An exposed methionine marks this site on the target, a STAS/SEC14 domain-containing protein from Paenibacillus. It sits on a helix beside a proline and an isoleucine, forming a hydrophobic patch with polar and charged residues around it. Every structure and effect described here came from a structure prediction model, and binding was never measured.

Target sequence: MSAYTINYDEQRNLIIVVAERLDENAAAAYIKDFEEILKKVKPGFSGITDVRKAKSVLSQEVVALLSPTMQLAINRGLRMDKKWVYLSDSPIFTMQLNRMFRNQVEYKETYEEAYTYFVS

Starting minibinder, 71 residues: SPLTEDEKVAIVRAALPEFDREFEAWAKKKGVGPADIAAARRKNFHEFIRAEQGVDIPEAELETLRKRVLS

The two are predicted to dock like this:
Amino acid sequence: MSAYTINYDEQRNLIIVVAERLDENAAAAYIKDFEEILKKVKPGFSGITDVRKAKSVLSQEVVALLSPTMQLAINRGLRMDKKWVYLSDSPIFTMQLNRMFRNQVEYKETYEEAYTYFVS
Amino acid sequence: SPLTEDEKVAIVRAALPEFDREFEAWAKKKGVGPADIAAARRKNFHEFIRAEQGVDIPEAELETLRKRVLS
């Protein structure tokens, strides 16, 4: 079972990340894949990251590695009228994400809620 | 070397204000009921300490330490 997947849905102009384990090695690999996906997006793209199946929250080392990724997305034309959506059931993940990204992220519980948010 | 009791108390004392504030806000938003809140607190505090401090103090021991710090 992979530690994460990252895919780009061209029709929705949407990056979808599913993360189950992001130790330092997986986080480093994820960042490289994220940079490659960013070369493919069209301006005004959206993002969803699903962490609901993660076995644990992020270490402080991984938080530091991942903190610059929102600015990378913004630099490549992330839409600014809606936020990147995280699917999370964990207050600890929410704390970590708020520290990393502050008000740049939105929280939803399901993909359906995220899709509704993007078109609303 | 293993953590001393005093080191564990210090870790818990330092962690509680932020954890309790954030956990209580989350629990209210999610509508966590009175019957479930104590178990959810213990589980999430264990995850918080493990993530923030890099130590794995068992959940039951953390609850004992938390009650001691709050007394």
């Amino acid at each position: 079972m992979s530690a994460y997947t990252i895919n780009y849905d061209e029709q929705r102009n949407l990056i979808i990340v599913v993360a189950e384990r992001l130790d330092e090695n997986a986080a480093a690999a994820y960042i490289k894949d994220f940079e490659e996906i960013l070369k493919k997006v069209k301006p005004g793209f959206s993002g969803i990251t699903d962490v609901r199946k993660a076995k644990s929250v992020l270490s402080q080392e991984v938080v530091a590695l991942l903190s610059p990724t929102m600015q990378l997305a913004i630099n490549r034309g992330l839409r600014m009228d809606k936020k990147w959506v995280y699917l999370s059931d964990s207050p600890i993940f929410t704390m970590q994400l708020n520290r990393m990204f502050r008000n740049q992220v939105e929280y939803k519980e399901t993909y359906e809620e995220a899709y509704t948010y993007f078109v609303s | 070397s293993p953590l001393t009791e005093d080191e564990k108390v210090a870790i818990v004392r330092a962690a509680l204000p932020e954890f309790d504030r954030e956990f209580e806000a989350w629990a209210k938003k999610k509508g966590v009921g009175p019957a479930d809140i104590a178990a959810a607190r213990r589980k999430n505090f264990h995850e918080f300490i493990r993530a923030e401090q890099g130590v794995d103090i068992p959940e039951a021991e953390l609850e004992t330490l938390r009650k001691r710090v709050l007394s």

The starting binder laid two helices against the target's Pro91, Ile92 and Met95, with salt bridges to Arg99 and Glu109 nearby. Each mutant was built from, and compared with, the best design so far, called the template. All changes were made in the binder.

## Mutant 1: E22K

E22K reversed the charge of Glu22, which lay in the binder's first helix against the target's Met95. Predicted affinity decreased sharply, and the model found no reliable way to seat the binder. Lysine could have offered Met95 a similar aliphatic stem, so the trouble may have been its positive charge near the target's Arg99.

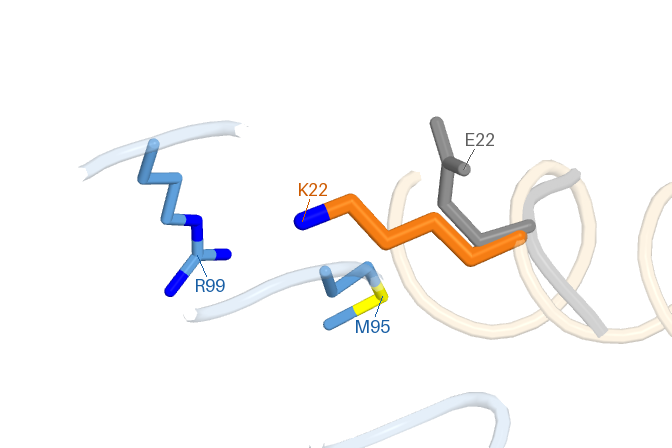
E22K overlaid on the template's pose near Met95 and Arg99, with the old side chain in gray, the new one in orange and target residues in blue. In every panel, a dashed line is a polar contact in that particular model; the text counts only contacts that most of the models share.

## Mutant 2: A51K

In the second helix, Ala51 only grazed the target's Val57, Leu58, Gln60 and Gln96. With A51K, the modelled interaction got much weaker, and the binder's position became uncertain. Lysine probably brought a charge into a partly enclosed space that had no acidic partner for it.

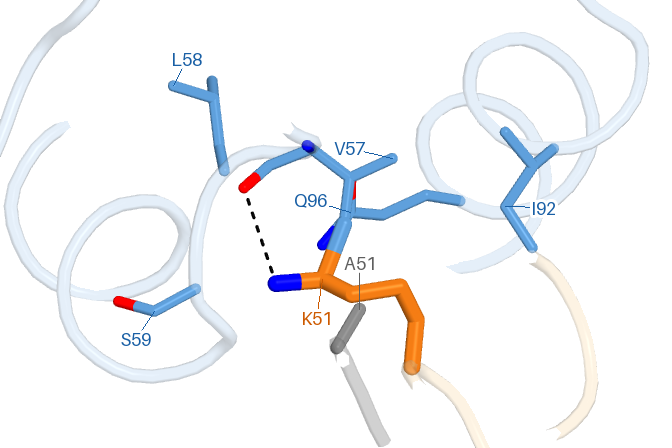
A51K with the target's Val57, Leu58, Ser59, Ile92 and Gln96.

## Mutant 3: F19Y

F19Y added a hydroxyl to Phe19, a first-helix ring resting on the target's Ile92. By the model, this mutant was less likely to bind. No dependable arrangement emerged, but a hydroxyl is costly to bury without a hydrogen-bond partner, and that may have been its situation here.

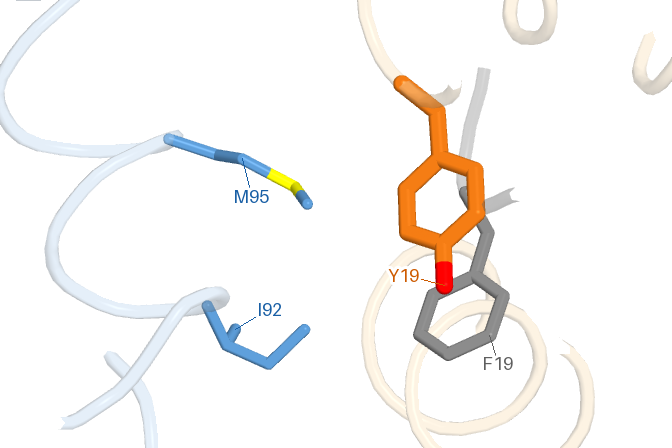
F19Y beside the target's Ile92 and Met95.

## Mutant 4: W26S

Trp26, farther along the first helix, lay against the target's Pro91, and W26S replaced it with a small polar residue. The result was a large decrease in predicted affinity, with no settled complex. Proline rings stack well on aromatic faces, and serine presumably left Pro91 uncovered.

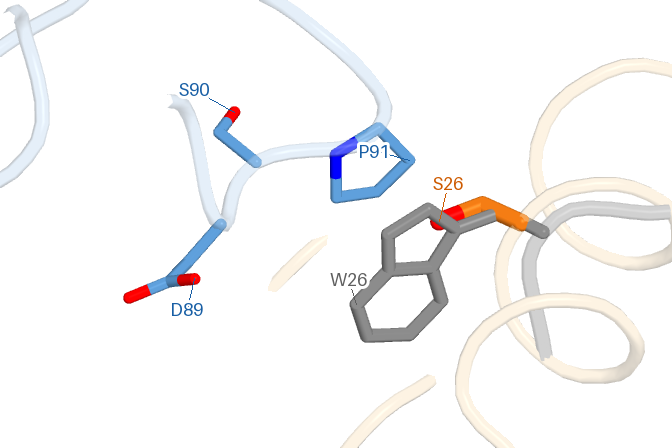
W26S superimposed on the template's pose, with the target's Asp89, Ser90 and Pro91.

## Mutant 5: E47R

Glu47, in the second helix, made only glancing contact with the target's Val57 and Ile92 before E47R made it longer and positive. The modelled interaction became far weaker, and the binder could not be placed with any certainty. Such light contacts hardly explain so large a loss, though arginine may have been too bulky or wrongly charged for the spot.

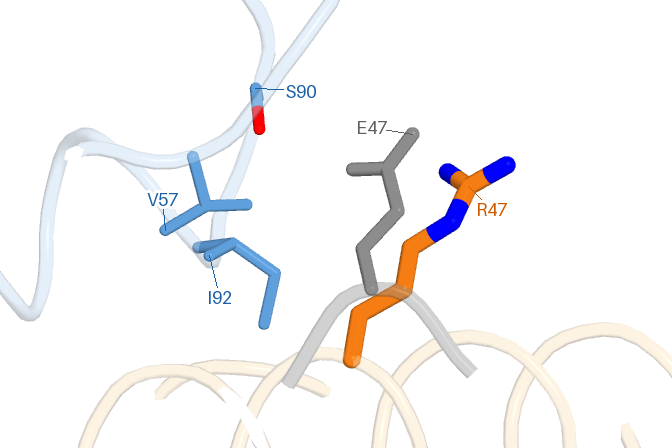
E47R near the target's Val57, Ser90 and Ile92.

## Mutant 6: A51M

A51M put a long, uncharged side chain where Ala51 had just brushed the target's Val57, Leu58, Gln60 and Gln96. Predicted affinity increased, and this mutant became the template.

Met51 nestled against the target's Val57, Ile92, Met95 and Gln96, while the binder's Asn44 gained contact with Ile92. Methionine apparently filled space that alanine had left empty. Lysine has a similar reach, so the contrast suggests that the space suited a nonpolar tip.

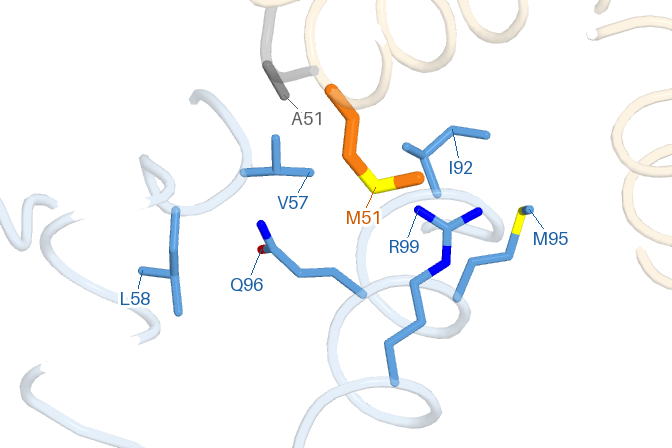
A51M among the target's Val57, Leu58, Ile92, Met95, Gln96 and Arg99.

## Mutant 7: E47V

In the new template, Glu47 hydrogen-bonded to the backbone of the target's Val57 and leaned on Ile92. E47V swapped it for a short, branched hydrophobe. The model judged this mutant much less likely to bind and gave it no trustworthy position. Valine cannot make that side-chain hydrogen bond and also favors helices less than glutamate does; either could have mattered.

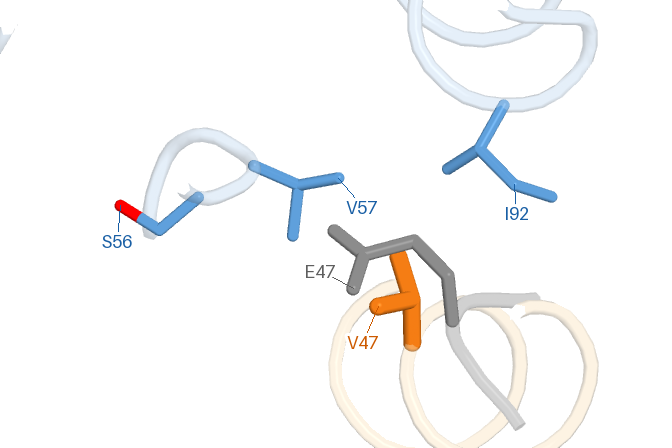
E47V with the target's Ser56, Val57 and Ile92.

## Mutant 8: E52M

E52M removed the charge from Glu52, which formed a salt bridge from the second helix to the target's Arg99. The modelled interaction got much stronger, and the change joined A51M in the template.

Met52 made a backbone hydrogen bond to the target's Gln60. Elsewhere, the binder's Phe19 reached Met95, Val55 met Ser59, and Lys29 touched Glu109 as Lys30 lost its salt bridge to that residue. A backbone bond does not require methionine, so the gain may have come from a broader resettling of the interface, or from no longer having to strip water from a carboxylate.

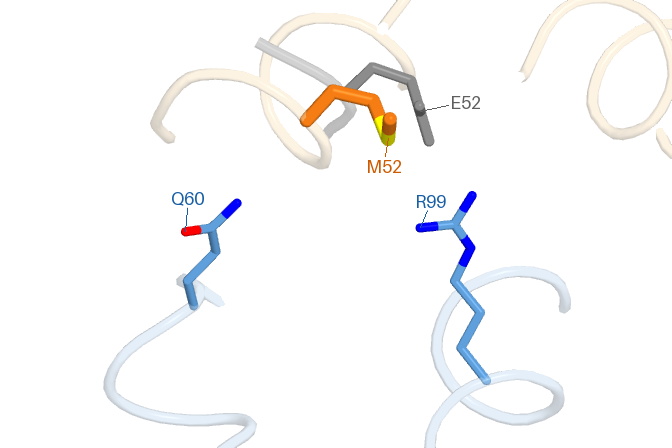
E52M near the target's Gln60 and Arg99.

## Mutant 9: K30S/F48Y

K30S/F48Y altered both helices: Lys30 now formed a salt bridge with the target's Asp89, and Phe48 pressed on Met95. Together the changes greatly decreased predicted affinity and left the complex poorly defined. Losing the charge pair and adding a hydroxyl to the hydrophobic patch were both plausible causes, and neither was tested alone.

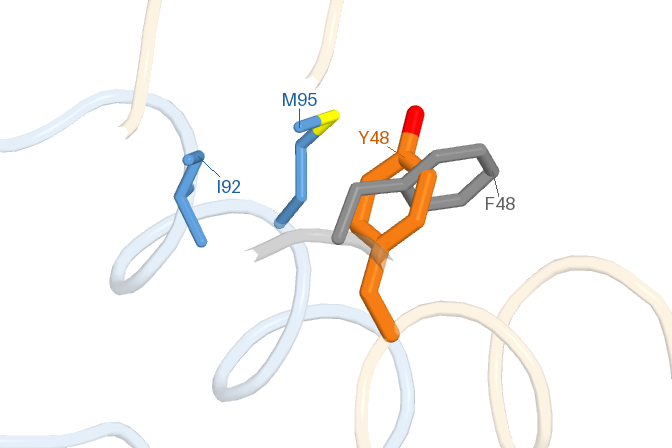
F48Y with the target's Ile92 and Met95.

## Mutant 10: E47V

E47V was tried again, now with Met52 present and with Glu47 touching the target's Ile92 but lacking its bond to Val57. Once more the modelled interaction got much weaker, and no clear placement was found. That hydrogen bond therefore seemed not to be the whole explanation; glutamate's unbranched shape, charge or helix preference may also have counted.

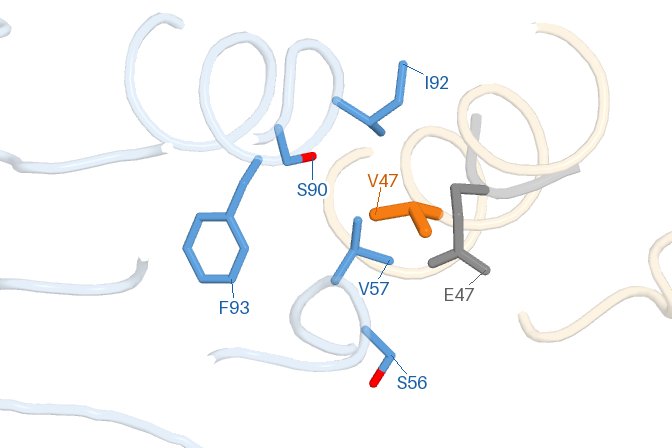
E47V laid over the template's pose, with the target's Ser56, Val57, Ser90, Ile92 and Phe93.

## Mutant 11: E22Y

E22Y introduced an aromatic ring where Glu22 still rested against the target's Met95. This mutant was far less likely to bind, by the model, which could not settle on an orientation for it. Aromatic rings often pair well with methionine, and the known contacts did not account for the loss.

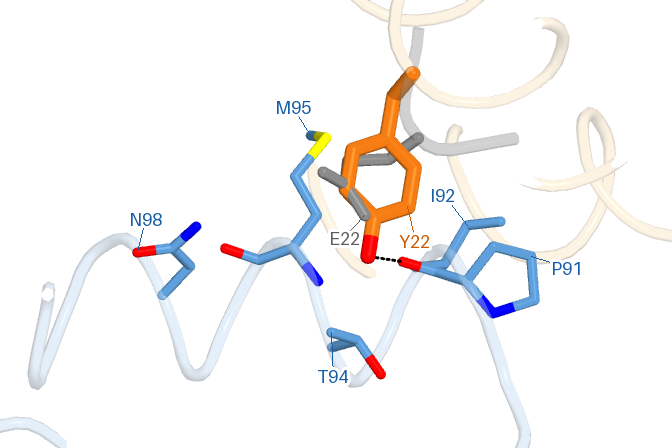
E22Y beside the target's Pro91, Ile92, Thr94, Met95 and Asn98.

## Mutant 12: M52Q

Met52 contacted the target through its backbone hydrogen bond to Gln60, and M52Q gave it a polar side chain of similar size. Predicted affinity fell steeply, and the binder lost its well-defined position. Glutamine has the same backbone, so the side chain evidently mattered. Since methionine had outperformed both glutamate and glutamine, nonpolar character was the likeliest reason.

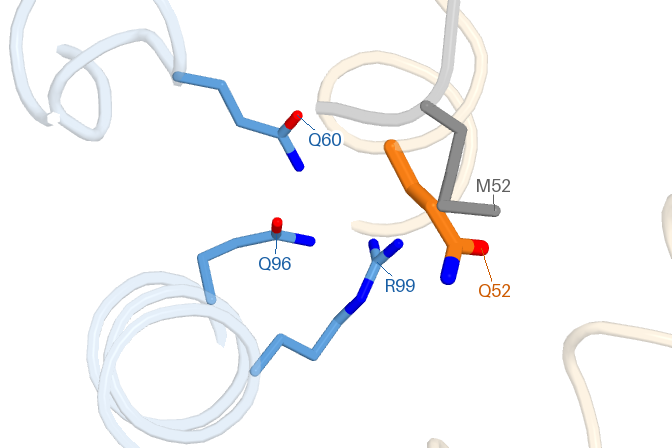
M52Q with the target's Gln60, Gln96 and Arg99.

## Mutant 13: V55T

Val55, in the loop after the second helix, touched the target's Ser59, and V55T exchanged one of its methyl groups for a hydroxyl. Predicted affinity was essentially unchanged, so the template kept valine. Thr55 retained the Ser59 contact and added one with Val57. The two residues share a shape, and this edge position probably had enough access to water to tolerate either.

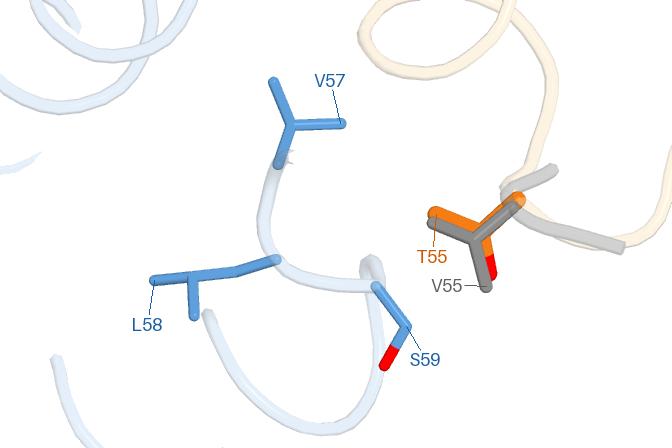
V55T near the target's Val57, Leu58 and Ser59.

## Mutant 14: W26F

By this stage, Trp26 both covered the target's Pro91 and hydrogen-bonded to the backbone of Asp89. W26F substituted a smaller aromatic ring. The modelled interaction weakened greatly, leaving no credible docked arrangement. Phenylalanine lacks both the breadth of the indole and its NH donor, so aromatic character alone appeared insufficient.

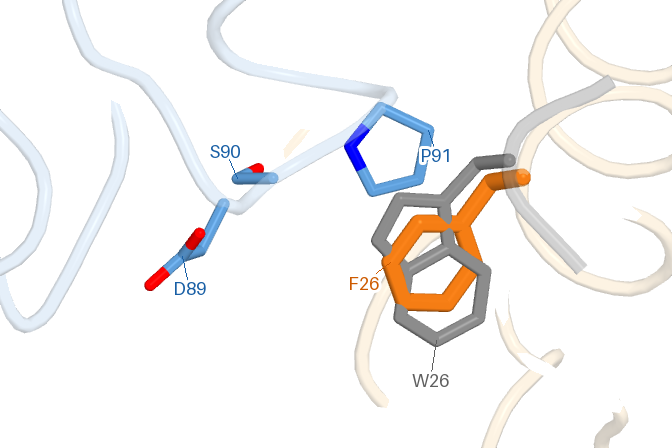
W26F overlaid on the template's pose, with the target's Asp89, Ser90 and Pro91.

## Mutant 15: W26H/M51D

W26H/M51D replaced Trp26, with its contacts to the target's Asp89 and Pro91, and Met51, which now lay against Ile92, Met95, Gln96 and Arg99. Binding became much less likely, by the model, and the binder's location was unresolved. Histidine offers less surface than tryptophan, and aspartate would put a charge in a largely hydrophobic space. Both ideas fit earlier mutants, but the effects could not be separated.

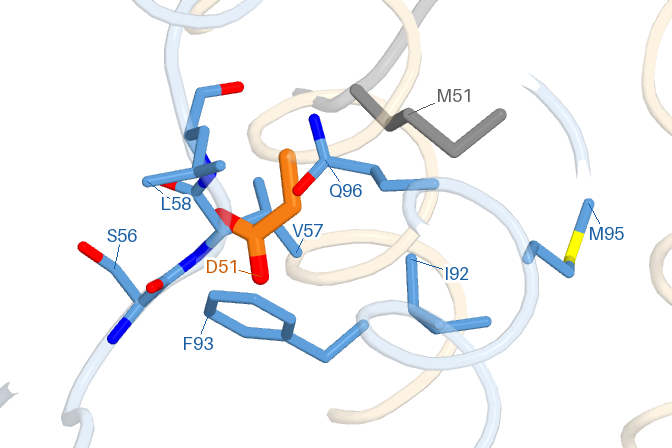
M51D superimposed on the template's pose, with the target's Ser56, Val57, Leu58, Ile92, Phe93, Met95 and Gln96.

## Mutant 16: E22Y/V55T

E22Y/V55T combined changes at Glu22, which touched the target's Met95, and Val55, which touched Ser59. The modelled interaction got stronger, and both changes were kept.

Tyr22 spread across the target's Pro91, Thr94, Met95 and Asn98 and hydrogen-bonded to Asn98, while Thr55 met Val57 and Ser59. The binder's Glu47 gained contact with Ser56, whereas Lys29's packing on Glu109 and Met52's bond to Gln60 were lost. Tyrosine seemed well matched to a nonpolar surface with a polar rim. Yet on this same template, E22Y alone had been strongly unfavorable and V55T neutral. The gain belonged to the pair, and the contacts did not show why.

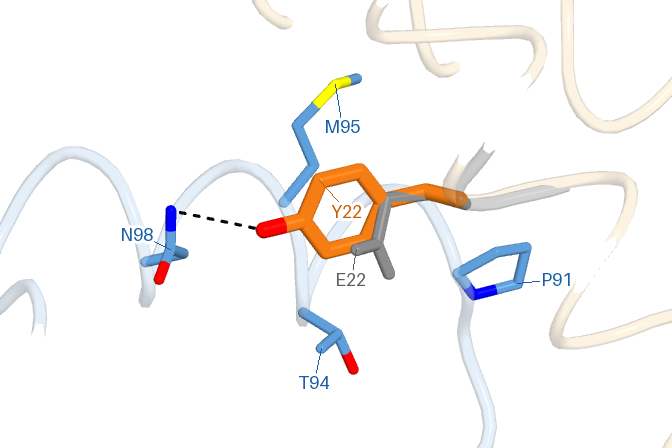
E22Y with the target's Pro91, Thr94, Met95 and Asn98.

## What the predictions favor

The best design overall was mutant 16, carrying E22Y/A51M/E52M/V55T. Its interface was well defined in the model, and its predicted affinity was far above that of the starting binder.

Final sequence: SPLTEDEKVAIVRAALPEFDRYFEAWAKKKGVGPADIAAARRKNFHEFIRMMQGTDIPEAELETLRKRVLS

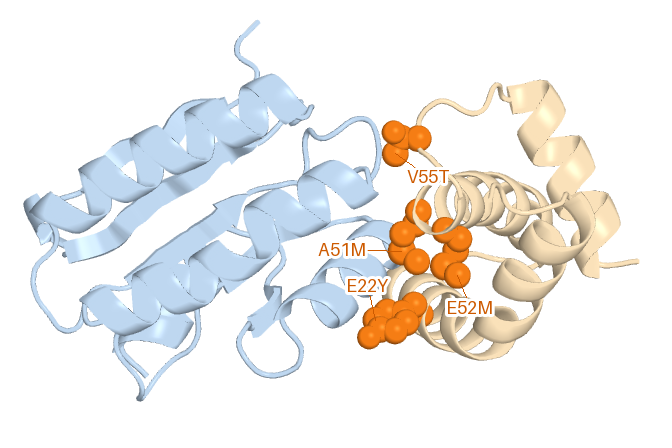
The final complex, with the target in pale blue, the binder in pale orange and side chains that differ from the start as orange spheres.

The predictions favor a binder that closely covers the target's Pro91, Ile92 and Met95. That meant tryptophan at binder position 26 over Pro91, phenylalanine at 19 and 48 against the hydrophobic patch, and methionine at 51 reaching toward Gln96, although position 48 was never varied alone. Methionine was also preferred at 52, even at the cost of a salt bridge and despite having no notable target contact in the final complex. Tyrosine at 22 extended the coverage to Asn98, but helped only alongside threonine at 55.

Around the rim, the model favored keeping glutamate at binder position 47, by the target's Ser56 and Val57. The final design also paired its Glu18 with Arg99, and its Lys29 and Lys30 with the acidic edge formed by Asp89 and Glu109, though these salt bridges were not tested individually. The changes to avoid, by these predictions, were a smaller residue at 26, a hydroxyl on the ring at 19, lysine at 22, a charge at 51, a polar side chain at 52, and arginine or valine at 47.